Substitutions in a nanobody designed against a DUF3455 domain-containing protein

Target, a DUF3455 domain-containing protein from Actinomycetes: MKRMTVALAVGALVLGGAATASATPAHSTVPDAIKVPAGNRALATYPAEGVQIYGCTNGAWALIQPAAVLSRHGKPVALHSKGPVWTSIVDGSTVGAAAAANAPREGAIPELLLKANLNTGDGIFSKVTYVQRLNTRGGVAPAGTCTDGAQTAVRYSADYAFWVAE

Starting nanobody, numbered sequentially along its chain: QVQLVETGGGLVQPGGSLKLSCAASGSNFRIDLMGWYRQAPGKQRELVATMNDKEPTYSEDSVKGRFTISRDNAKNTVYLQMNSLKPEDTAVYYCNALPALDLNITYWGQGTQVTVSS

Computed backbone of the complex, before any changes:
Amino acid sequence: MKRMTVALAVGALVLGGAATASATPAHSTVPDAIKVPAGNRALATYPAEGVQIYGCTNGAWALIQPAAVLSRHGKPVALHSKGPVWTSIVDGSTVGAAAAANAPREGAIPELLLKANLNTGDGIFSKVTYVQRLNTRGGVAPAGTCTDGAQTAVRYSADYAFWVAE
Amino acid sequence: QVQLVETGGGLVQPGGSLKLSCAASGSNFRIDLMGWYRQAPGKQRELVATMNDKEPTYSEDSVKGRFTISRDNAKNTVYLQMNSLKPEDTAVYYCNALPALDLNITYWGQGTQVTVSS
Repeated sequence: MKRMTVALAVGALVLGGAATASATPAHSTVPDAIKVPAGNRALATYPAEGVQIYGCTNGAWALIQPAAVLSRHGKPVALHSKGPVWTSIVDGSTVGAAAAANAPREGAIPELLLKANLNTGDGIFSKVTYVQRLNTRGGVAPAGTCTDGAQTAVRYSADYAFWVAE
Repeated sequence: QVQLVETGGGLVQPGGSLKLSCAASGSNFRIDLMGWYRQAPGKQRELVATMNDKEPTYSEDSVKGRFTISRDNAKNTVYLQMNSLKPEDTAVYYCNALPALDLNITYWGQGTQVTVSS
């Protein structure tokens, strides 16, 4: 692929970052449709790998649950499971959330903004206000009709960004 | 299978009003999140407003105070009341729906054109 050598910075508050600043494509690739509301700041973003698990009802695939591992620097830090919920394997804290917005992504499950509606435990997820599912790849239910009672797991990856109140 | 049908688009002068409707029909299922997105020529599709089965969950800053999302759950229909329309509101408006508990399968309407010009 062709190489881009240009980058730019976003944060204007501390002027030290403004010198020769360039933005990375990652910031410009977050769809406007799923940006987090004002009054929140980014806490952490973790790459995730796993599966979306589908079951067949009335000839159509429907999501049963995700099963994925979130990692930091190649080490597992959280599990993602039905709810949807994210549970830290470091401190046991959990956040659950519900979809608030989505953006389509070609060939993959949609990117999402989710608003937290459950926080348990003391730890990294205790005060999460929003979760974003970003940079999705794969995870799409199989095409066509299916036999009732069948199940299938479809590989996916994404980046999960976690936000807290400012 | 869910089908979404938008109605209510058209040509309107600046300062005018339109009300968009989107009816969902299909298999017996529950819809959790419904919303409106728009795409102007040469632009990415952007979120306008969403709501769950009870209340609005998001509204784009540029339309706050002018657009109101509402829903009739018995009819599986979402509405967008658009007041004080401006030329920059010109776009194709798309209805979107997510079934309950399904974050991966979404439904989109075919879109309805809204044109604001004199």

All structures and outcomes here come from computation, and none is an experimental measurement.

The first variant changes I to R at position 105 in the binder's CDR3, where isoleucine only grazes target W61. For this variant, we would expect stronger binding than for the starting design. Arginine hydrogen-bonds to the backbone of W61, and binder T106 gains contact with target P110. The long polar side chain probably helps by reaching a backbone group that isoleucine cannot bond to. This variant becomes the template, the best design so far, on which further substitutions are made.

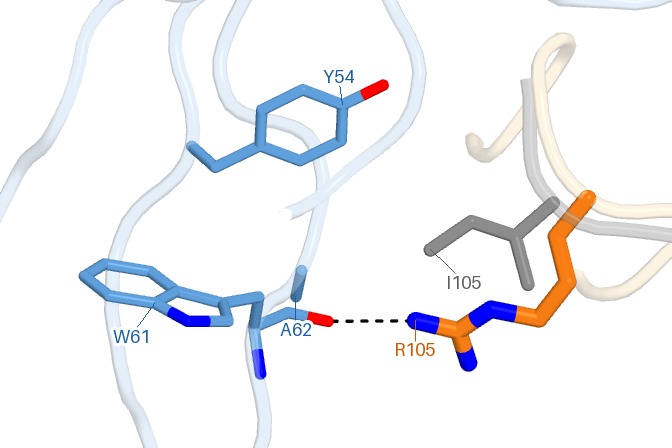
I to R at position 105 near target Y54, W61 and A62, with the old side chain gray, the new one orange and target residues blue. Here and below, any dashes link polar atoms that lie close in one sampled model; the discussion ignores those that don't recur across predictions.

L to T at position 98 replaces a CDR3 leucine that lightly touches target A99 and N102. The prediction is much looser binding than the template's. Threonine keeps only a faint contact with N102. Binder D102 gains a hydrogen bond to the backbone of target L63, but binder L103 loses its backbone bond to target R133. A short, β-branched residue may fill the space poorly and shift the loop.

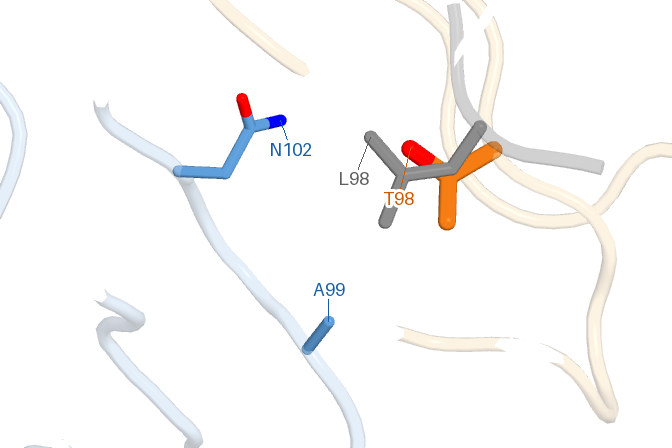
L to T at position 98, with target A99 and N102.

N to W at position 104 replaces a CDR3 asparagine that hydrogen-bonds to target Q52, Y54 and R133 and rests against I109. As long as it carries this substitution, the binder is predicted to fall far short of the template. No reliable binding arrangement emerges. A bulky indole is unlikely to satisfy the polar partners that a compact amide serves as both donor and acceptor.

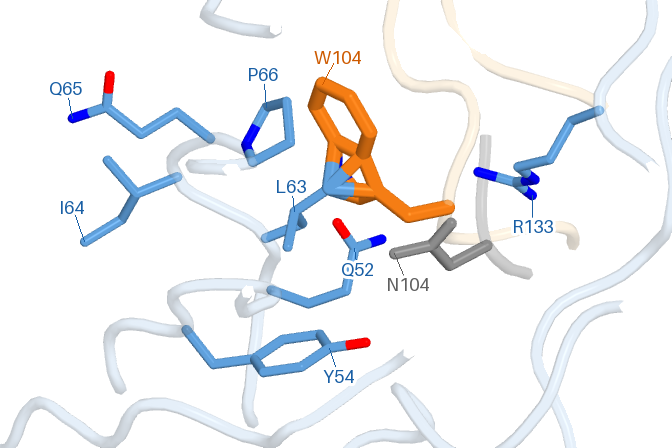
N to W at position 104, with target residues including Q52, Y54 and R133.

The next variant combines L to T at position 33, T to D at position 50 and N to M at position 104. Binder L33, in CDR1, lies against target A99 and A100; T50, in CDR2, bonds to the backbone of target A100; and N104 holds its three polar partners. With these in place, modelled engagement of the target is far worse than the template's. The complex cannot be placed with confidence. Methionine lacks the amide's hydrogen bonding, but the three effects cannot be separated.

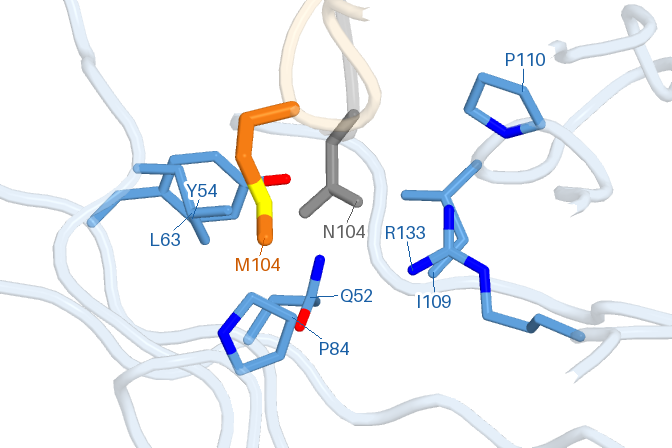
N to M at position 104, with target residues including Q52, Y54, I109 and R133.

N to T at position 96 alters a CDR3 residue that hydrogen-bonds to target N102. Compared with the template, its predicted binding is judged much worse. Threonine makes no lasting contact, and three framework interactions disappear: binder Y37 with target A33, binder Q44 with the backbone of target D32, and binder L47 with target A101. The shorter side chain probably cannot reach N102, whose bond may steady the neighbouring framework face.

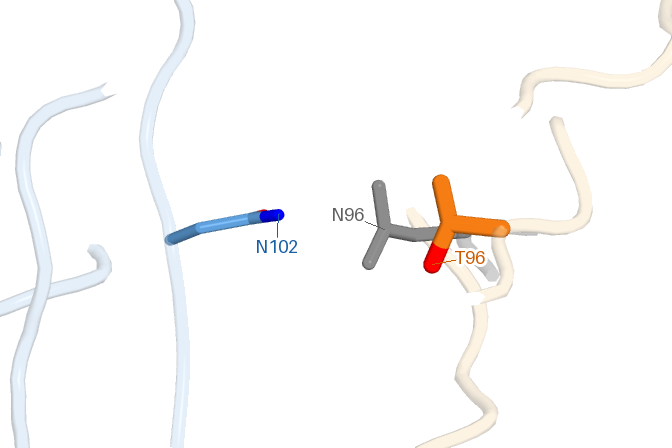
N to T at position 96, with target N102.

T to S at position 106 trims a CDR3 threonine that bonds to target N102 and sits against P110. Following this substitution, the binder is expected to bind more tightly than the template. Serine keeps the hydrogen bond and gives up the proline contact. The hydroxyl appears to be the useful part, though the contacts do not explain why losing the methyl helps. S106 joins the template.

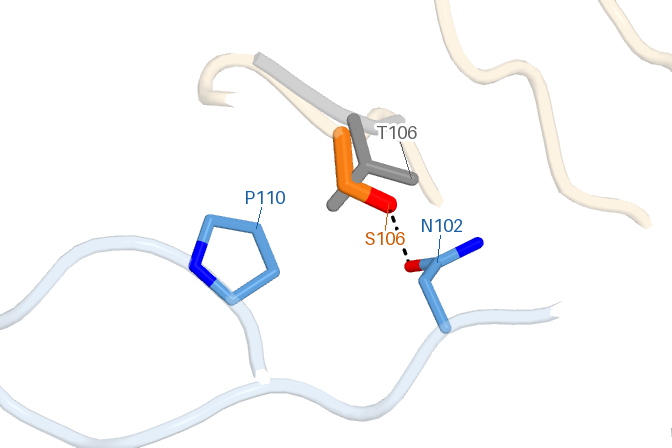
T to S at position 106, with target N102 and P110.

D to L at position 102 replaces a CDR3 aspartate lying against target L63. For this variant, we would expect far weaker binding than the template's. Leucine settles on target A62, and binder L101 gains a main-chain bond with L63. However, binder L103 loses its contact with target L112 and its bond to R133, while binder R105 loses its bond to target W61. The hydrophobic replacement seems to pull the loop out of register.

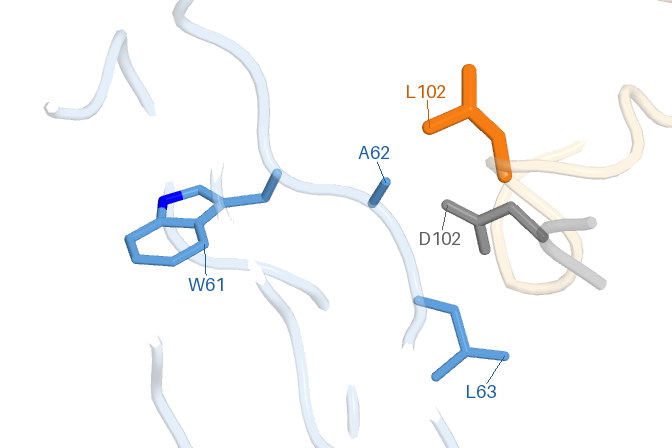
D to L at position 102, with target W61, A62 and L63.

Another variant joins L to S at position 33, N to S at position 96 and N to H at position 104. The original residues respectively cover target A99 and A100, bond to target N102, and bond to target Q52, Y54 and R133. Here the prediction is much looser binding than the template's. No dependable model of the complex results. Disturbing three anchoring sites may be too much, but no one substitution can be blamed.

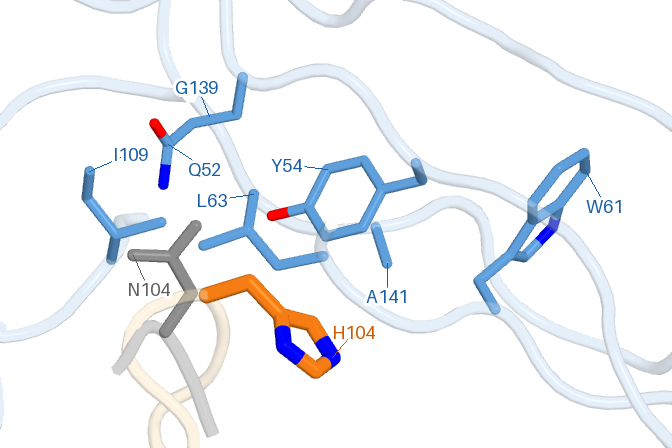
N to H at position 104, with target residues including Q52, Y54 and I109.

L to W at position 101 enlarges a CDR3 residue that just brushes target L63. With tryptophan included, the binder is predicted to underperform the template. The ring only skims target A62 and L63, while binder Y37, Q44 and R45 lose interactions with target A101, D32 and A33, respectively. The added bulk finds no pocket and may tilt the framework away.

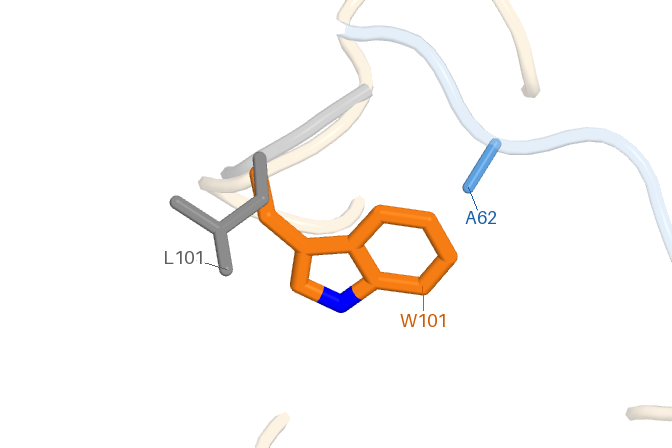
L to W at position 101, with target A62.

Three CDR3 substitutions come together in L to H at position 98, D to M at position 102 and N to T at position 104. In the template, L98 rests on target N102, D102 rests on target L63, and N104 bonds to target Q52, Y54 and R133. With all three in place, computed engagement is far worse than the template's. The binder's placement is uncertain. Threonine probably cannot reproduce the asparagine's bonds, although the other changes could also be responsible.

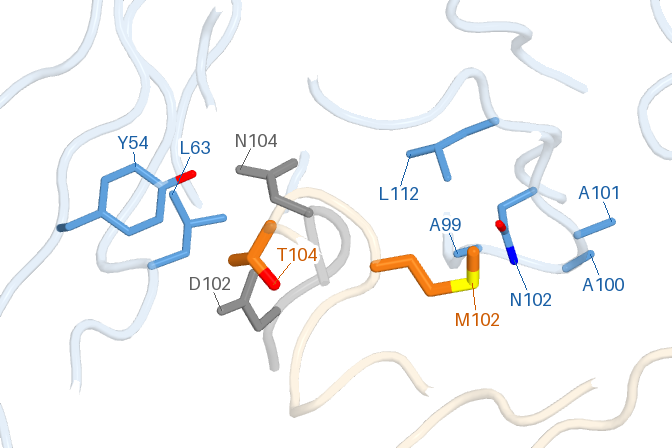
N to T at position 104 and D to M at position 102, with target residues including Y54, L63 and L112.

D to M at position 102 is then made alone, again replacing the aspartate beside target L63. Against the template, its predicted binding is judged much worse. Methionine barely reaches target W61, and although binder F29 gains contact with target A62, binder R105 loses its bond to W61. This substitution is thus damaging by itself, perhaps because a nonpolar side chain holds the loop differently.

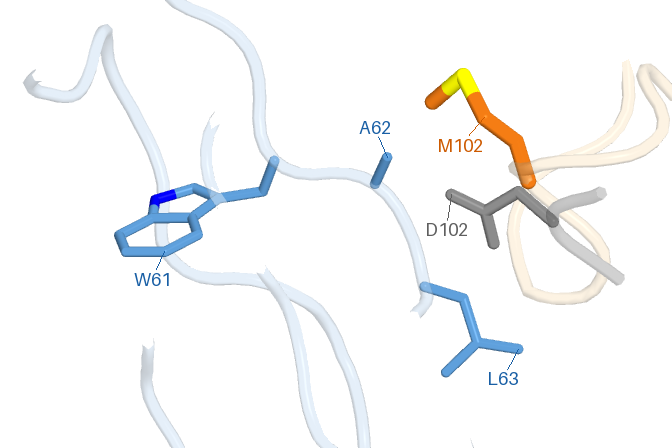
D to M at position 102, with target W61, A62 and L63.

D to T at position 102 puts a small, branched alcohol in place of the aspartate that contacts target L63. Following this substitution, the binder is expected to bind far less tightly than the template. Threonine has no stable partner, and binder L103 loses its hold on target P84, L112 and R133. Polarity alone seems insufficient, and β-branching may distort the loop.

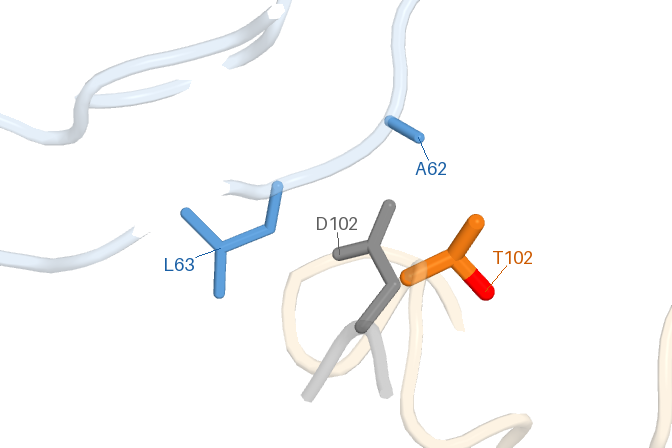
D to T at position 102, with target A62 and L63.

L to M at position 98 exchanges the CDR3 leucine resting on target N102. For this variant, we would expect stronger binding than the template's. Methionine keeps that contact, and framework residue E46 of the binder comes against target D32. A contact between two acids is no obvious explanation. More plausibly, the long, flexible side chain fits a space that threonine fills poorly. M98 is carried forward.

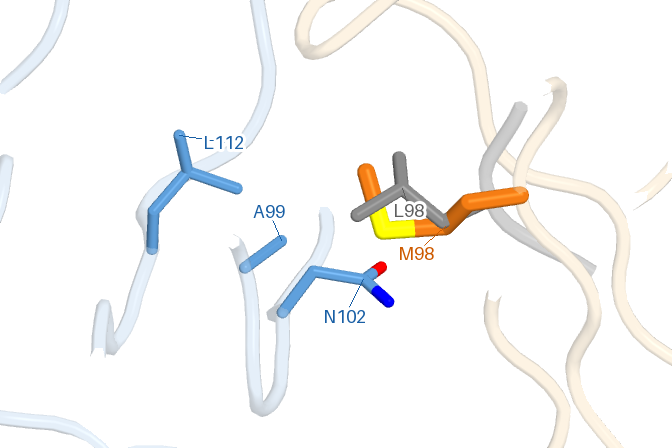
L to M at position 98, with target A99, N102 and L112.

D to S at position 102 shortens the side chain that lies against target L63. The prediction is looser binding than the template's. Serine hardly touches L63, but the surrounding contacts survive. Its penalty is milder than those of leucine, methionine and threonine, suggesting that a small, unbranched polar residue preserves the loop's shape while aspartate fits best.

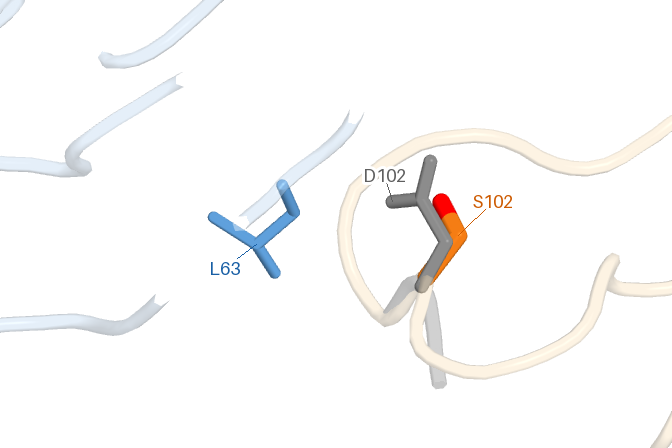
D to S at position 102, with target L63.

L to I at position 103 alters a CDR3 leucine that nestles against target P84 and L112 and bonds through its backbone to R133. With isoleucine included, the binder is predicted to track the template closely. The P84 contact goes, but the other two remain and appear to be sufficient. The template keeps leucine.

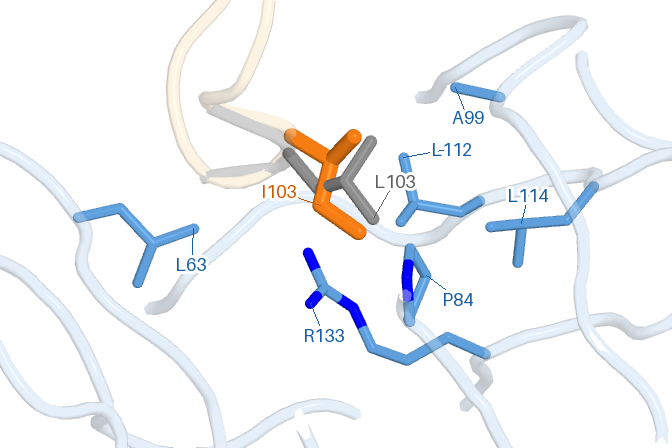
L to I at position 103, with target residues including P84, L112 and R133.

L to H at position 33 replaces the CDR1 leucine covering target A99 and A100. With histidine in place, modelled engagement is far worse than the template's. Histidine keeps both contacts and even adds a hydrogen bond to the backbone of target A100, so the contacts do not explain the result. Burying a polar ring against alanine methyl groups may cost more than the bond returns.

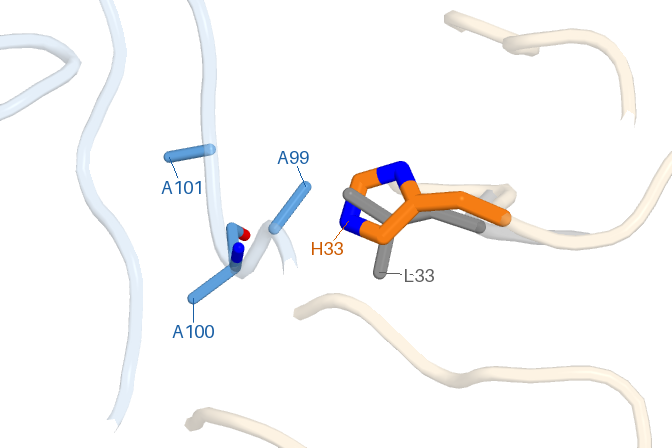
L to H at position 33, with target A99, A100 and A101.

A further variant combines Y to L at position 58, A to K at position 100 and L to G at position 101. Binder Y58, in CDR2, leans on target P37; in CDR3, binder A100 has no lasting contact and L101 grazes target L63. Compared with the template, predicted binding is judged better. L58 lies against target A100 and L113, K100 has no steady partner, and G101 still grazes L63. The contact between binder E46 and target D32 disappears. The new hydrophobic packing is a plausible contributor, but no substitution is isolated. All three enter the template.

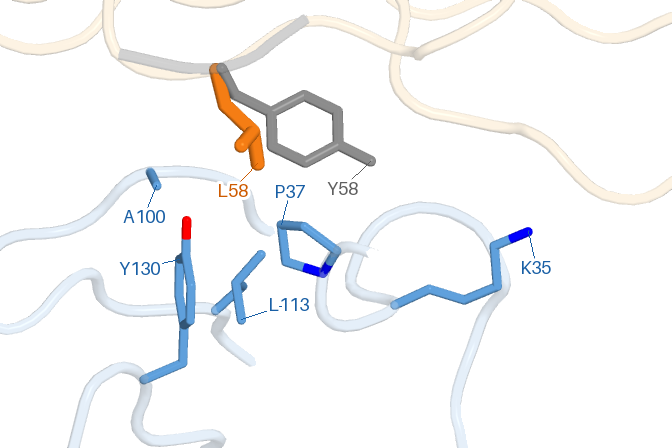
Y to L at position 58, with target residues including P37, A100 and L113.

T to N at position 50 replaces the CDR2 threonine that touches target A100 and bonds to its backbone. Following this substitution, the binder is expected to bind about as tightly as the template. Asparagine keeps the bond but not the packing. Binder Y37 gains a hydrogen bond to target N102, while binder L47 loses contact with target A101. These changes seem to balance, and threonine stays.

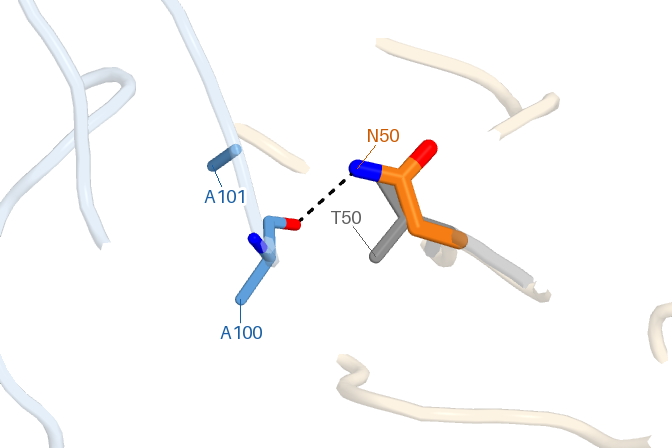
T to N at position 50, with target A100 and A101.

The best design overall carries L58, M98, K100, G101, R105 and S106. Its interface is modelled with confidence, and it is predicted to bind far better than the starting nanobody.

Final sequence: QVQLVETGGGLVQPGGSLKLSCAASGSNFRIDLMGWYRQAPGKQRELVATMNDKEPTLSEDSVKGRFTISRDNAKNTVYLQMNSLKPEDTAVYYCNAMPKGDLNRSYWGQGTQVTVSS

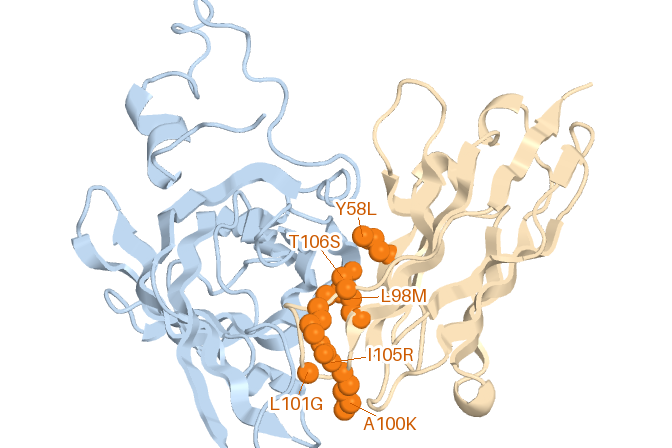
The final complex, with the target pale blue, the binder pale orange and the side chains that differ from the start as orange spheres.

The predictions favor a binder that meets this target's polar groups with compact hydrogen-bonding residues. Binder N104 serves target Q52, Y54 and R133, and every variant replacing it fares badly. N96 and S106 address target N102, and threonine or asparagine at position 50 bonds to the backbone of target A100. Arginine is favored over isoleucine at position 105, although its bond to target W61 is not evident in the final model.

Around these bonds, the predictions favor aliphatic side chains in the binder: leucine at 33 over the target's alanines, methionine at 98, leucine or isoleucine at 103 against target L112, and possibly leucine at 58 against target L113. Binder framework residues Y37, Q44, R45, L47 and W108 complete the interface. Position 102 is best left as aspartate, apparently to keep the neighbouring loop seated. The changes to avoid are histidine at 33, threonine at 96 or 98, tryptophan at 101 or 104, and hydrophobic or β-branched residues at 102.